The target was a response regulator transcription factor from Actinomycetota: MATARDDQVEVIRLGRLEVRPREFVAAVDGRALQRTVREFQLLTALARRRDRIVTRQELYTAVWQRPFRSHERSVDVYVKRLRRKLKEALPGSELIHTHYGFGYRLSPSVSQLFHTAATDR

The starting antibody Fv, with each chain numbered sequentially, was: VH: QVQLVQSGAEVKKPGSSVKVSCKASGGSLSNALVSWVRQAPGQGLEWMGGILPKYRVTNYAQKFQGRVTITADESSAYMELSSLRSEDTAVYYCATDEGYGETGGFDYWGQGTLVTVSS VL: DIQMTQSPSTLSASVGDRVTITCRASQNINDYLAWYQQKPGKAPNLLIYKASTLQTGVPSRFSGSGSGTEFTLTISSLQPDDLATYYCQQGYDGFTFGQGTKVEVK

Predicted complex (target, then binder):
């Protein structure tokens, strides 16, 4: 029996993307996303902070569990890798947004929402 | 056709504060990244800080941390600089990226506000 | 803060010349770089963002290239309207401008 704080199933859904952090699952339309352990940890950190701008420092601390250092590049490398894999699984959707000067955000893009609305007429 | 209109020129004494306003004419700032950039006479551009009002997040240049406060409402942004010194004499610009900072550049600029700090 | 260094500080050129301005970042900033043009007494105008994407309405004689720490703004054939001061700006961590490059008529 898990501890009281470990009993709950956490599910985070962003459209067709589903992240289950405690089950180590990331899937698009029910198909497992191909990713490394570190990529999954970064995706999970973004998903738990969905729709919010997250600094590189916050992401680094959450994933690497160490103080952020000047010139640290690990977050950018893994964001680039995640973007590529999400783009392959969801062509035409952009889930990771860069806010220059601030950080990153995981959520559906505004252009995707407007495209869908115009098409649905 | 979006225009950023800034408050008028000011003359200030050392040790005082200044608050410069920036209003979007015919639009809203709630969906923009708003930054403040200054330029001392004959000098280059210097970013002071910015705000993404929709996300309630600010970021300040290290040089101005503790002296600058940037706020915004739906139609206007404000920059307050405290403990003024003569080297703070500059033209202060507001500048926006209407794509929530997703382009990495500022495509709209205010006309500038001259702040003169002299004893 | 990330420091941005432009070269040259001043550039003399004739109408029709190919003009190249360089910008160096103190650390890797990916492609998070913009270029601006500023004329005396005016606010800057955005020319290029994401290192190489031309802003709407900017003439095609302007182009940008580079990534990482080294970036270039090129004006393929200088026009009288291009006489101005040019600034690069990083957007990786906060924002920082280069010190500027003044382009003058020879």
């Amino acid at each position: 029996m898990a501890t009281a704080r470990d009993d709950q199933v956490e599910v985070i859904r962003l459209g067709r993307l589903e992240v289950r952090p405690r089950e180590f699952v990331a899937a698009v339309d029910g198909r497992a996303l191909q990713r490394t352990v570190r990529e999954f940890q970064l995706l999970t950190a973004l998903a738990r902070r969905r729709d919010r701008i997250v600094t590189r420092q916050e992401l680094y601390t959450a994933v690497w569990q160490r103080p952020f250092r000047s010139h640290e590049r690990s977050v950018d490398v893994y964001v680039k890798r995640l973007r590529r894999k999400l783009k392959e699984a969801l062509p035409g959707s952009e889930l990771i947004h860069t806010h220059y000067g601030f950080g990153y955000r995981l959520s559906p893009s505004v252009s995707q929402l407007f495209h869908t609305a115009a098409t649905d007429r | 056709q979006v225009q950023l209109v800034q408050s008028g020129a000011e003359v200030k004494k050392p040790g005082s504060s200044v608050k410069v306003s920036c209003k979007a004419s015919g639009g809203s700032l709630s969906n923009a990244l708003v930054s403040w950039v200054r330029q001392a006479p004959g000098q280059g551009l210097e970013w002071m800080g910015g705000i993404l009002p929709k996300y309630r997040v600010t970021n300040y240049a290290q040089k101005f941390q503790g002296r600058v406060t940037i706020t915004a409402d739906e139609s206007s942004a404000y920059m307050e600089l405290s403990s003024l010194r003569s080297e703070d004499t500059a033209v202060y610009y507001c500048a926006t990226d209407e794509g929530y900072g997703e382009t990495g550049g500022f495509d709209y600029w205010g006309q500038g506000t001259l702040v003169t700090v002299s004893s | 803060d990330i420091q941005m260094t432009q070269s040259p500080s001043t550039l003399s050129a004739s109408v029709g010349d190919r003009v190249t301005i360089t910008c160096r970042a103190s650390q890797n900033i990916n492609d998070y770089l913009a270029w601006y043009q500023q004329k005396p007494g005016k606010a800057p105008n955005l020319l290029i963002y994401k290192a190489s994407t031309l802003q709407t309405g900017v003439p095609s004689r302007f182009s940008g290239s580079g990534s990482g720490t080294e970036f270039t703004l090129t004006i393929s054939s200088l026009q009288p309207d291009d006489l101005a001061t040019y600034y690069c700006q990083q957007g990786y961590d906060g924002f920082t401008f280069g010190q500027g490059t003044k382009v003058e008529v020879k």

All structures and binding outcomes described here were computed by a predictive model, not measured.

The predicted outcome of the first swaps, heavy-chain Gly50Tyr and Tyr55Phe, was a loss of binding. Both lay in CDR-H2, where one added a bulky ring and the other removed a hydroxyl. Neither this design nor the starting Fv could be placed reliably on the target, so contacts offered no explanation. The starting Fv remained the parent, the best design so far.

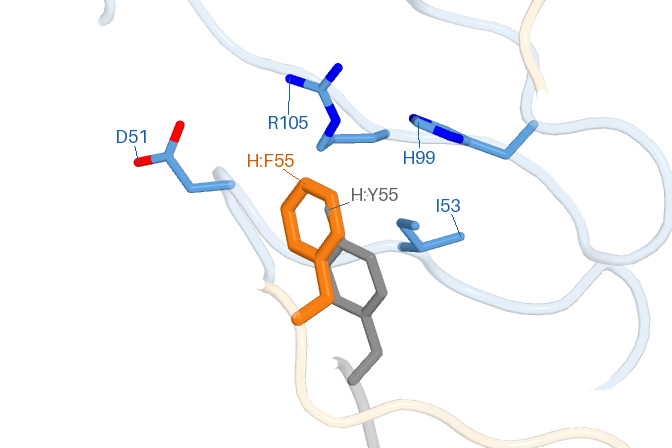
Heavy-chain Tyr55Phe, with the old side chain in gray, the new one in orange, and target Asp51, Ile53, His99 and Arg105 in blue. Throughout, dashed lines are the polar contacts of just the one model drawn; only those that persist from model to model count as bonds in the text.

Once heavy-chain Tyr55Gln and light-chain Phe95Asp were in the sequence, predicted affinity was lower. Aromatic rings in CDR-H2 and CDR-L3 gave way to polar groups, possibly sacrificing packing surface, but the binding mode was too uncertain to tell. Neither swap was kept.

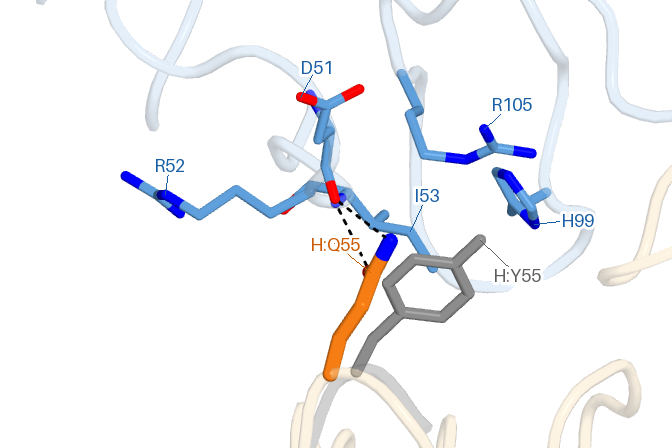
Heavy-chain Tyr55Gln, shown with target Ile53, His99 and Arg105.

The model suggested that light-chain Gln27Thr had little effect on recognition of the target. The shorter threonine in CDR-L1 made no consistent contact, which fitted a neutral result, and the parent was unchanged.

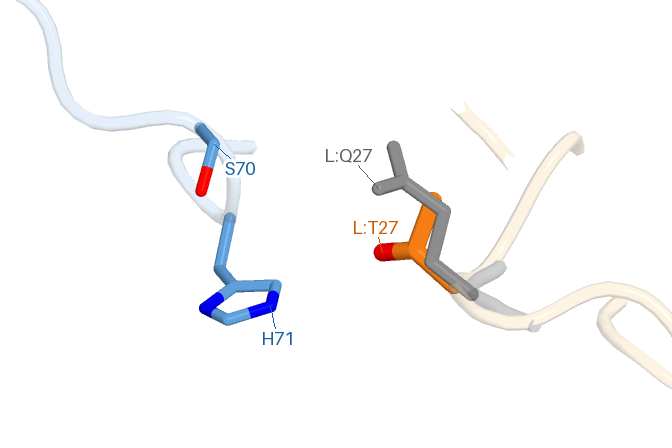
Light-chain Gln27Thr, shown with target Ser70 and His71.

According to the prediction, the design with heavy-chain Val57Phe and Glu102Asn bound much as the parent did. It enlarged a hydrophobic side chain in CDR-H2 and removed a negative charge from CDR-H3. There was no dependable complex to interpret, and both swaps were dropped.

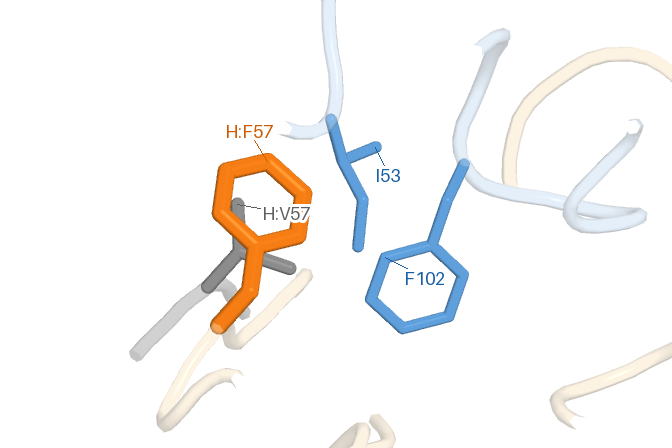
Heavy-chain Val57Phe, shown with target Ile53 and Phe102.

Predicted binding after light-chain Asn30Asp and Gly94Lys improved. The Fv now adopted a defined position, with Asp30 of CDR-L1 forming a salt bridge to target Arg73, an interaction unavailable to neutral asparagine. Lys94 of CDR-L3 made a backbone-to-backbone hydrogen bond with target Gly101, and replacing a flexible glycine may have steadied that loop. The two contributions could not be separated, and this design became the parent.

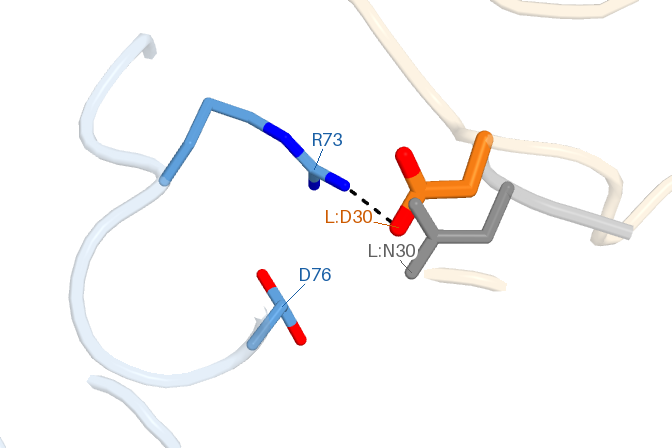
Light-chain Asn30Asp, shown with target Arg73 and Asp76.

The computed outcome of heavy-chain Gly50Asn with Tyr55Asp was a large loss of binding. In the parent, heavy-chain Tyr55 lay against target Ile53, His99 and Arg105 and hydrogen-bonded to that arginine, while heavy-chain Gly50 only grazed target Phe102. The new design had no reliable placement. Aspartate probably could not replace the ring's packing, even beside a positive charge, although crowding at position 50 may also have mattered. The parent was retained.

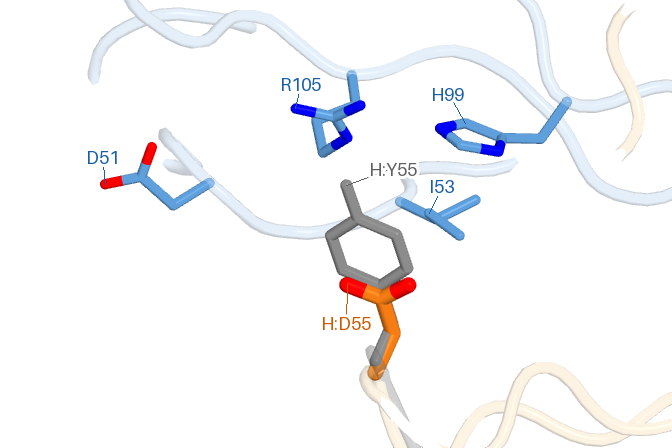
Heavy-chain Tyr55Asp laid onto the parent's pose, with target Ile53, His99 and Arg105.

With light-chain Tyr92Gln and Phe95Leu in the sequence, expected affinity was far lower. In the parent's CDR-L3, Tyr92 rested against target Arg56, Arg73 and Asp76, with a backbone hydrogen bond to the first and further hydrogen bonds to the others. Light-chain Phe95 covered target Tyr100 and Gly101. Without these rings the complex was poorly defined, suggesting that one or both anchored the loop. Both swaps were discarded.

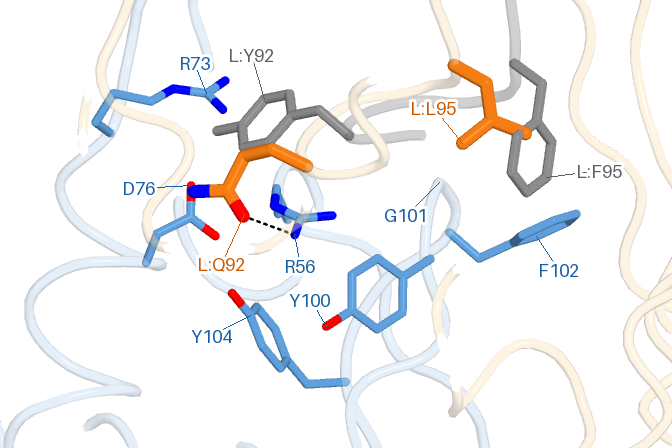
Light-chain Tyr92Gln and Phe95Leu, shown with target Arg56, Arg73, Asp76, Tyr100 and Gly101.

The model suggested that light-chain Tyr32Trp with Tyr92Asn hindered recognition. Tyr32 of CDR-L1 had leaned on target Tyr100 and hydrogen-bonded to target Tyr104, whereas the new design could not be positioned with confidence. Tryptophan may have been too large, or asparagine too short to reproduce the contacts of light-chain Tyr92. The parent stood.

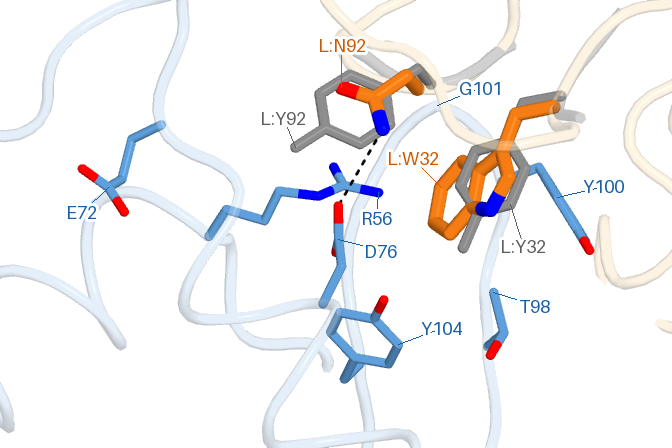
Light-chain Tyr32Trp and Tyr92Asn, shown with target Arg56, Asp76, Tyr100 and Tyr104.

According to the prediction, the light-chain Phe95Trp design bound far worse than the parent. Phenylalanine had fitted against target Tyr100 and Gly101, and this swap alone left the binding mode unresolved. Aromatic character therefore seemed insufficient, perhaps because the larger indole did not fit. Phenylalanine was kept.

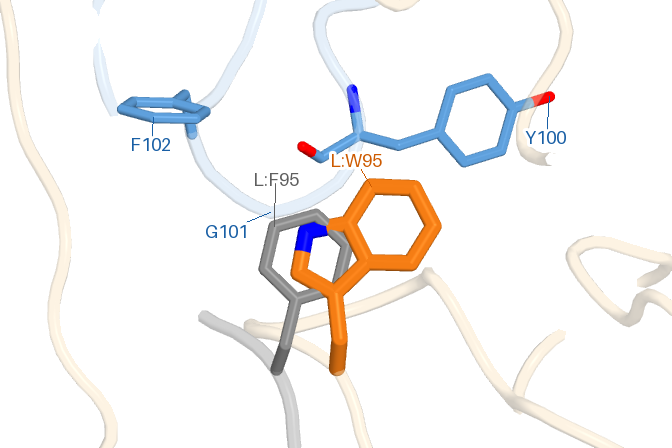
Light-chain Phe95Trp, shown with target Tyr100, Gly101 and Phe102.

Modelled binding after heavy-chain Tyr55Thr and light-chain Tyr92Lys deteriorated sharply. The tyrosines had supplied packing and hydrogen bonds around target Arg105 and Arg73, respectively, and no trustworthy complex emerged without them. Threonine probably lacked the reach, while lysine may have been repelled by target Arg56 and Arg73. Neither was carried forward.

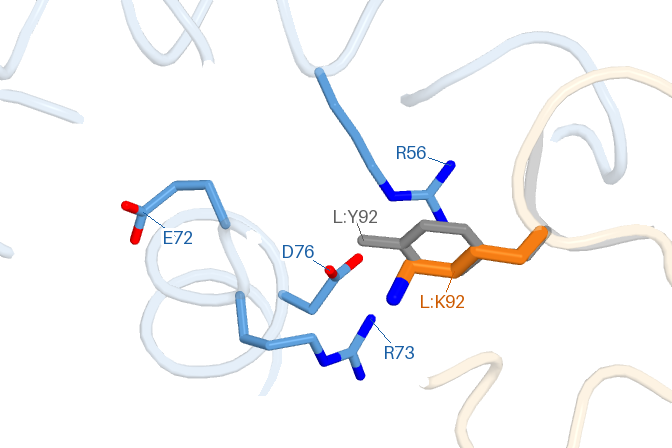
Light-chain Tyr92Lys laid onto the parent's pose, with target Arg56, Arg73 and Asp76.

The predicted outcome of heavy-chain Gly104Met with light-chain Asp30Thr was no real change in binding. Methionine in CDR-H3 packed against target Tyr100, which glycine had only brushed. Threonine, however, gave up the salt bridge to target Arg73 and scarcely reached it or target Asp76, and light-chain Tyr92 lost its hydrogen bond to the same arginine. Added packing may have offset these losses. The parent was unchanged.

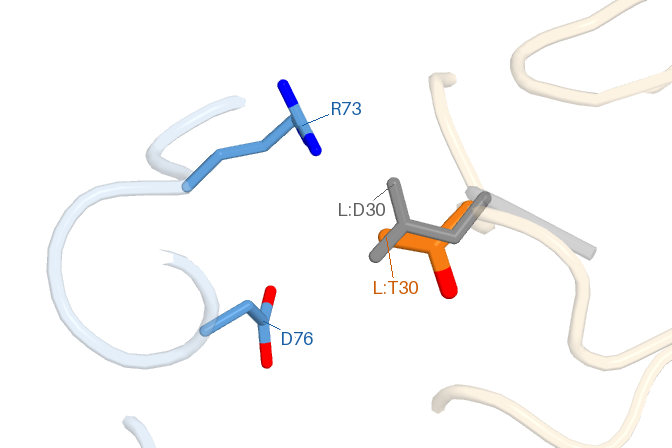
Light-chain Asp30Thr, shown with target Arg73 and Asp76.

Once heavy-chain Tyr100Asn was in the sequence, predicted affinity was much higher. This CDR-H3 position made a backbone hydrogen bond to target His99 both before and after, so the contacts did not explain the gain. The smaller residue may have favored a loop shape suited to the target. This design became the parent.

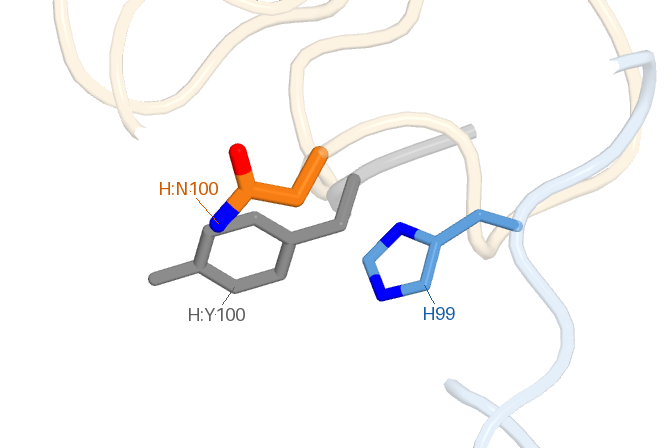
Heavy-chain Tyr100Asn, shown with target His99.

The model suggested that heavy-chain Gly104Ala with light-chain Lys94Gly strongly hindered recognition. Alanine turned a glancing contact with target Tyr100 into packing, and light-chain Gly94 kept the backbone hydrogen bond with target Gly101, leaving no visible cause for the loss. Glycine may have loosened CDR-L3, although an effect of alanine on CDR-H3 could not be excluded. Both swaps were set aside.

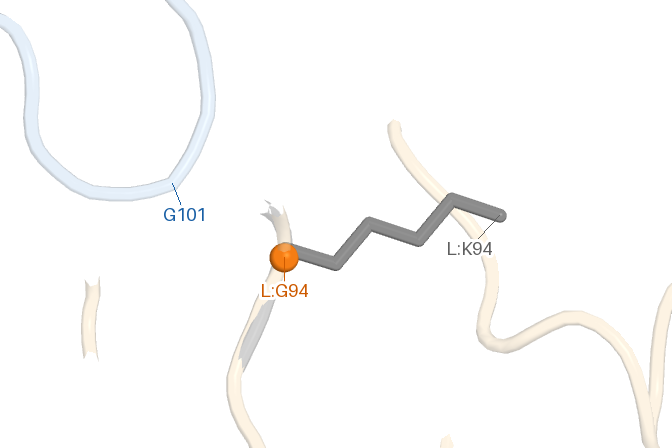
Light-chain Lys94Gly, shown with target Gly101.

According to the prediction, the design with light-chain Tyr32Phe and Gly91Asn bound better than the parent. Phenylalanine stayed against target Thr98 and Tyr100 but lacked the hydrogen bond to target Tyr104. Asn91 of CDR-L3 kept the backbone hydrogen bond with target Gly101 and added packing against target Tyr100, while light-chain Phe95 gained contact with target Phe102. The broader packing plausibly outweighed the lost bond, though neither swap was tested alone. Both were kept.

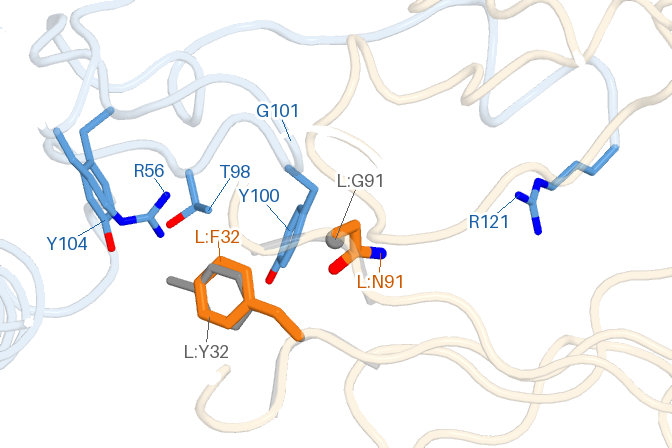
Light-chain Tyr32Phe and Gly91Asn, shown with target Thr98, Tyr100, Gly101 and Tyr104.

This last design was the best overall, with a confidently modelled interface and far better predicted binding than the starting Fv. It carried heavy-chain Tyr100Asn and light-chain Asn30Asp, Tyr32Phe, Gly91Asn and Gly94Lys: VH: QVQLVQSGAEVKKPGSSVKVSCKASGGSLSNALVSWVRQAPGQGLEWMGGILPKYRVTNYAQKFQGRVTITADESSAYMELSSLRSEDTAVYYCATDEGNGETGGFDYWGQGTLVTVSS VL: DIQMTQSPSTLSASVGDRVTITCRASQNIDDFLAWYQQKPGKAPNLLIYKASTLQTGVPSRFSGSGSGTEFTLTISSLQPDDLATYYCQQNYDKFTFGQGTKVEVK

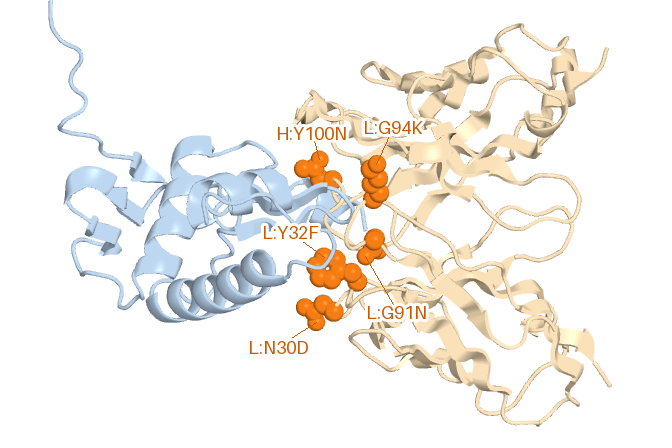
The whole final complex, with the target in pale blue, the Fv in pale orange and side chains that differ from the start as orange spheres.

Overall, the predictions favored a binder that surrounded target His99 to Phe102 with packing and backbone hydrogen bonds. Heavy-chain Leu33, Leu52 and Val57 gave target Phe102 hydrophobic partners, and light-chain Phe32, Asn91 and Phe95 met target Tyr100. Backbone bonds came from heavy-chain positions 100 and 101 and light-chain positions 91 and 94, with asparagine much preferred to tyrosine at heavy-chain 100. The charged flanks suited tyrosines and acids: heavy-chain Tyr55 and Glu102 at target Arg105, light-chain Tyr92 at target Arg56 and Asp76, and light-chain Asp30 at target Arg73 and Lys80, although neither acid was shown to be essential. The clearest swap to avoid was tryptophan at light-chain 95. On the evidence of paired swaps, the predictions also disfavored replacing either flanking tyrosine, removing the ring at light-chain 95, enlarging heavy-chain Gly50 or returning light-chain 94 to glycine.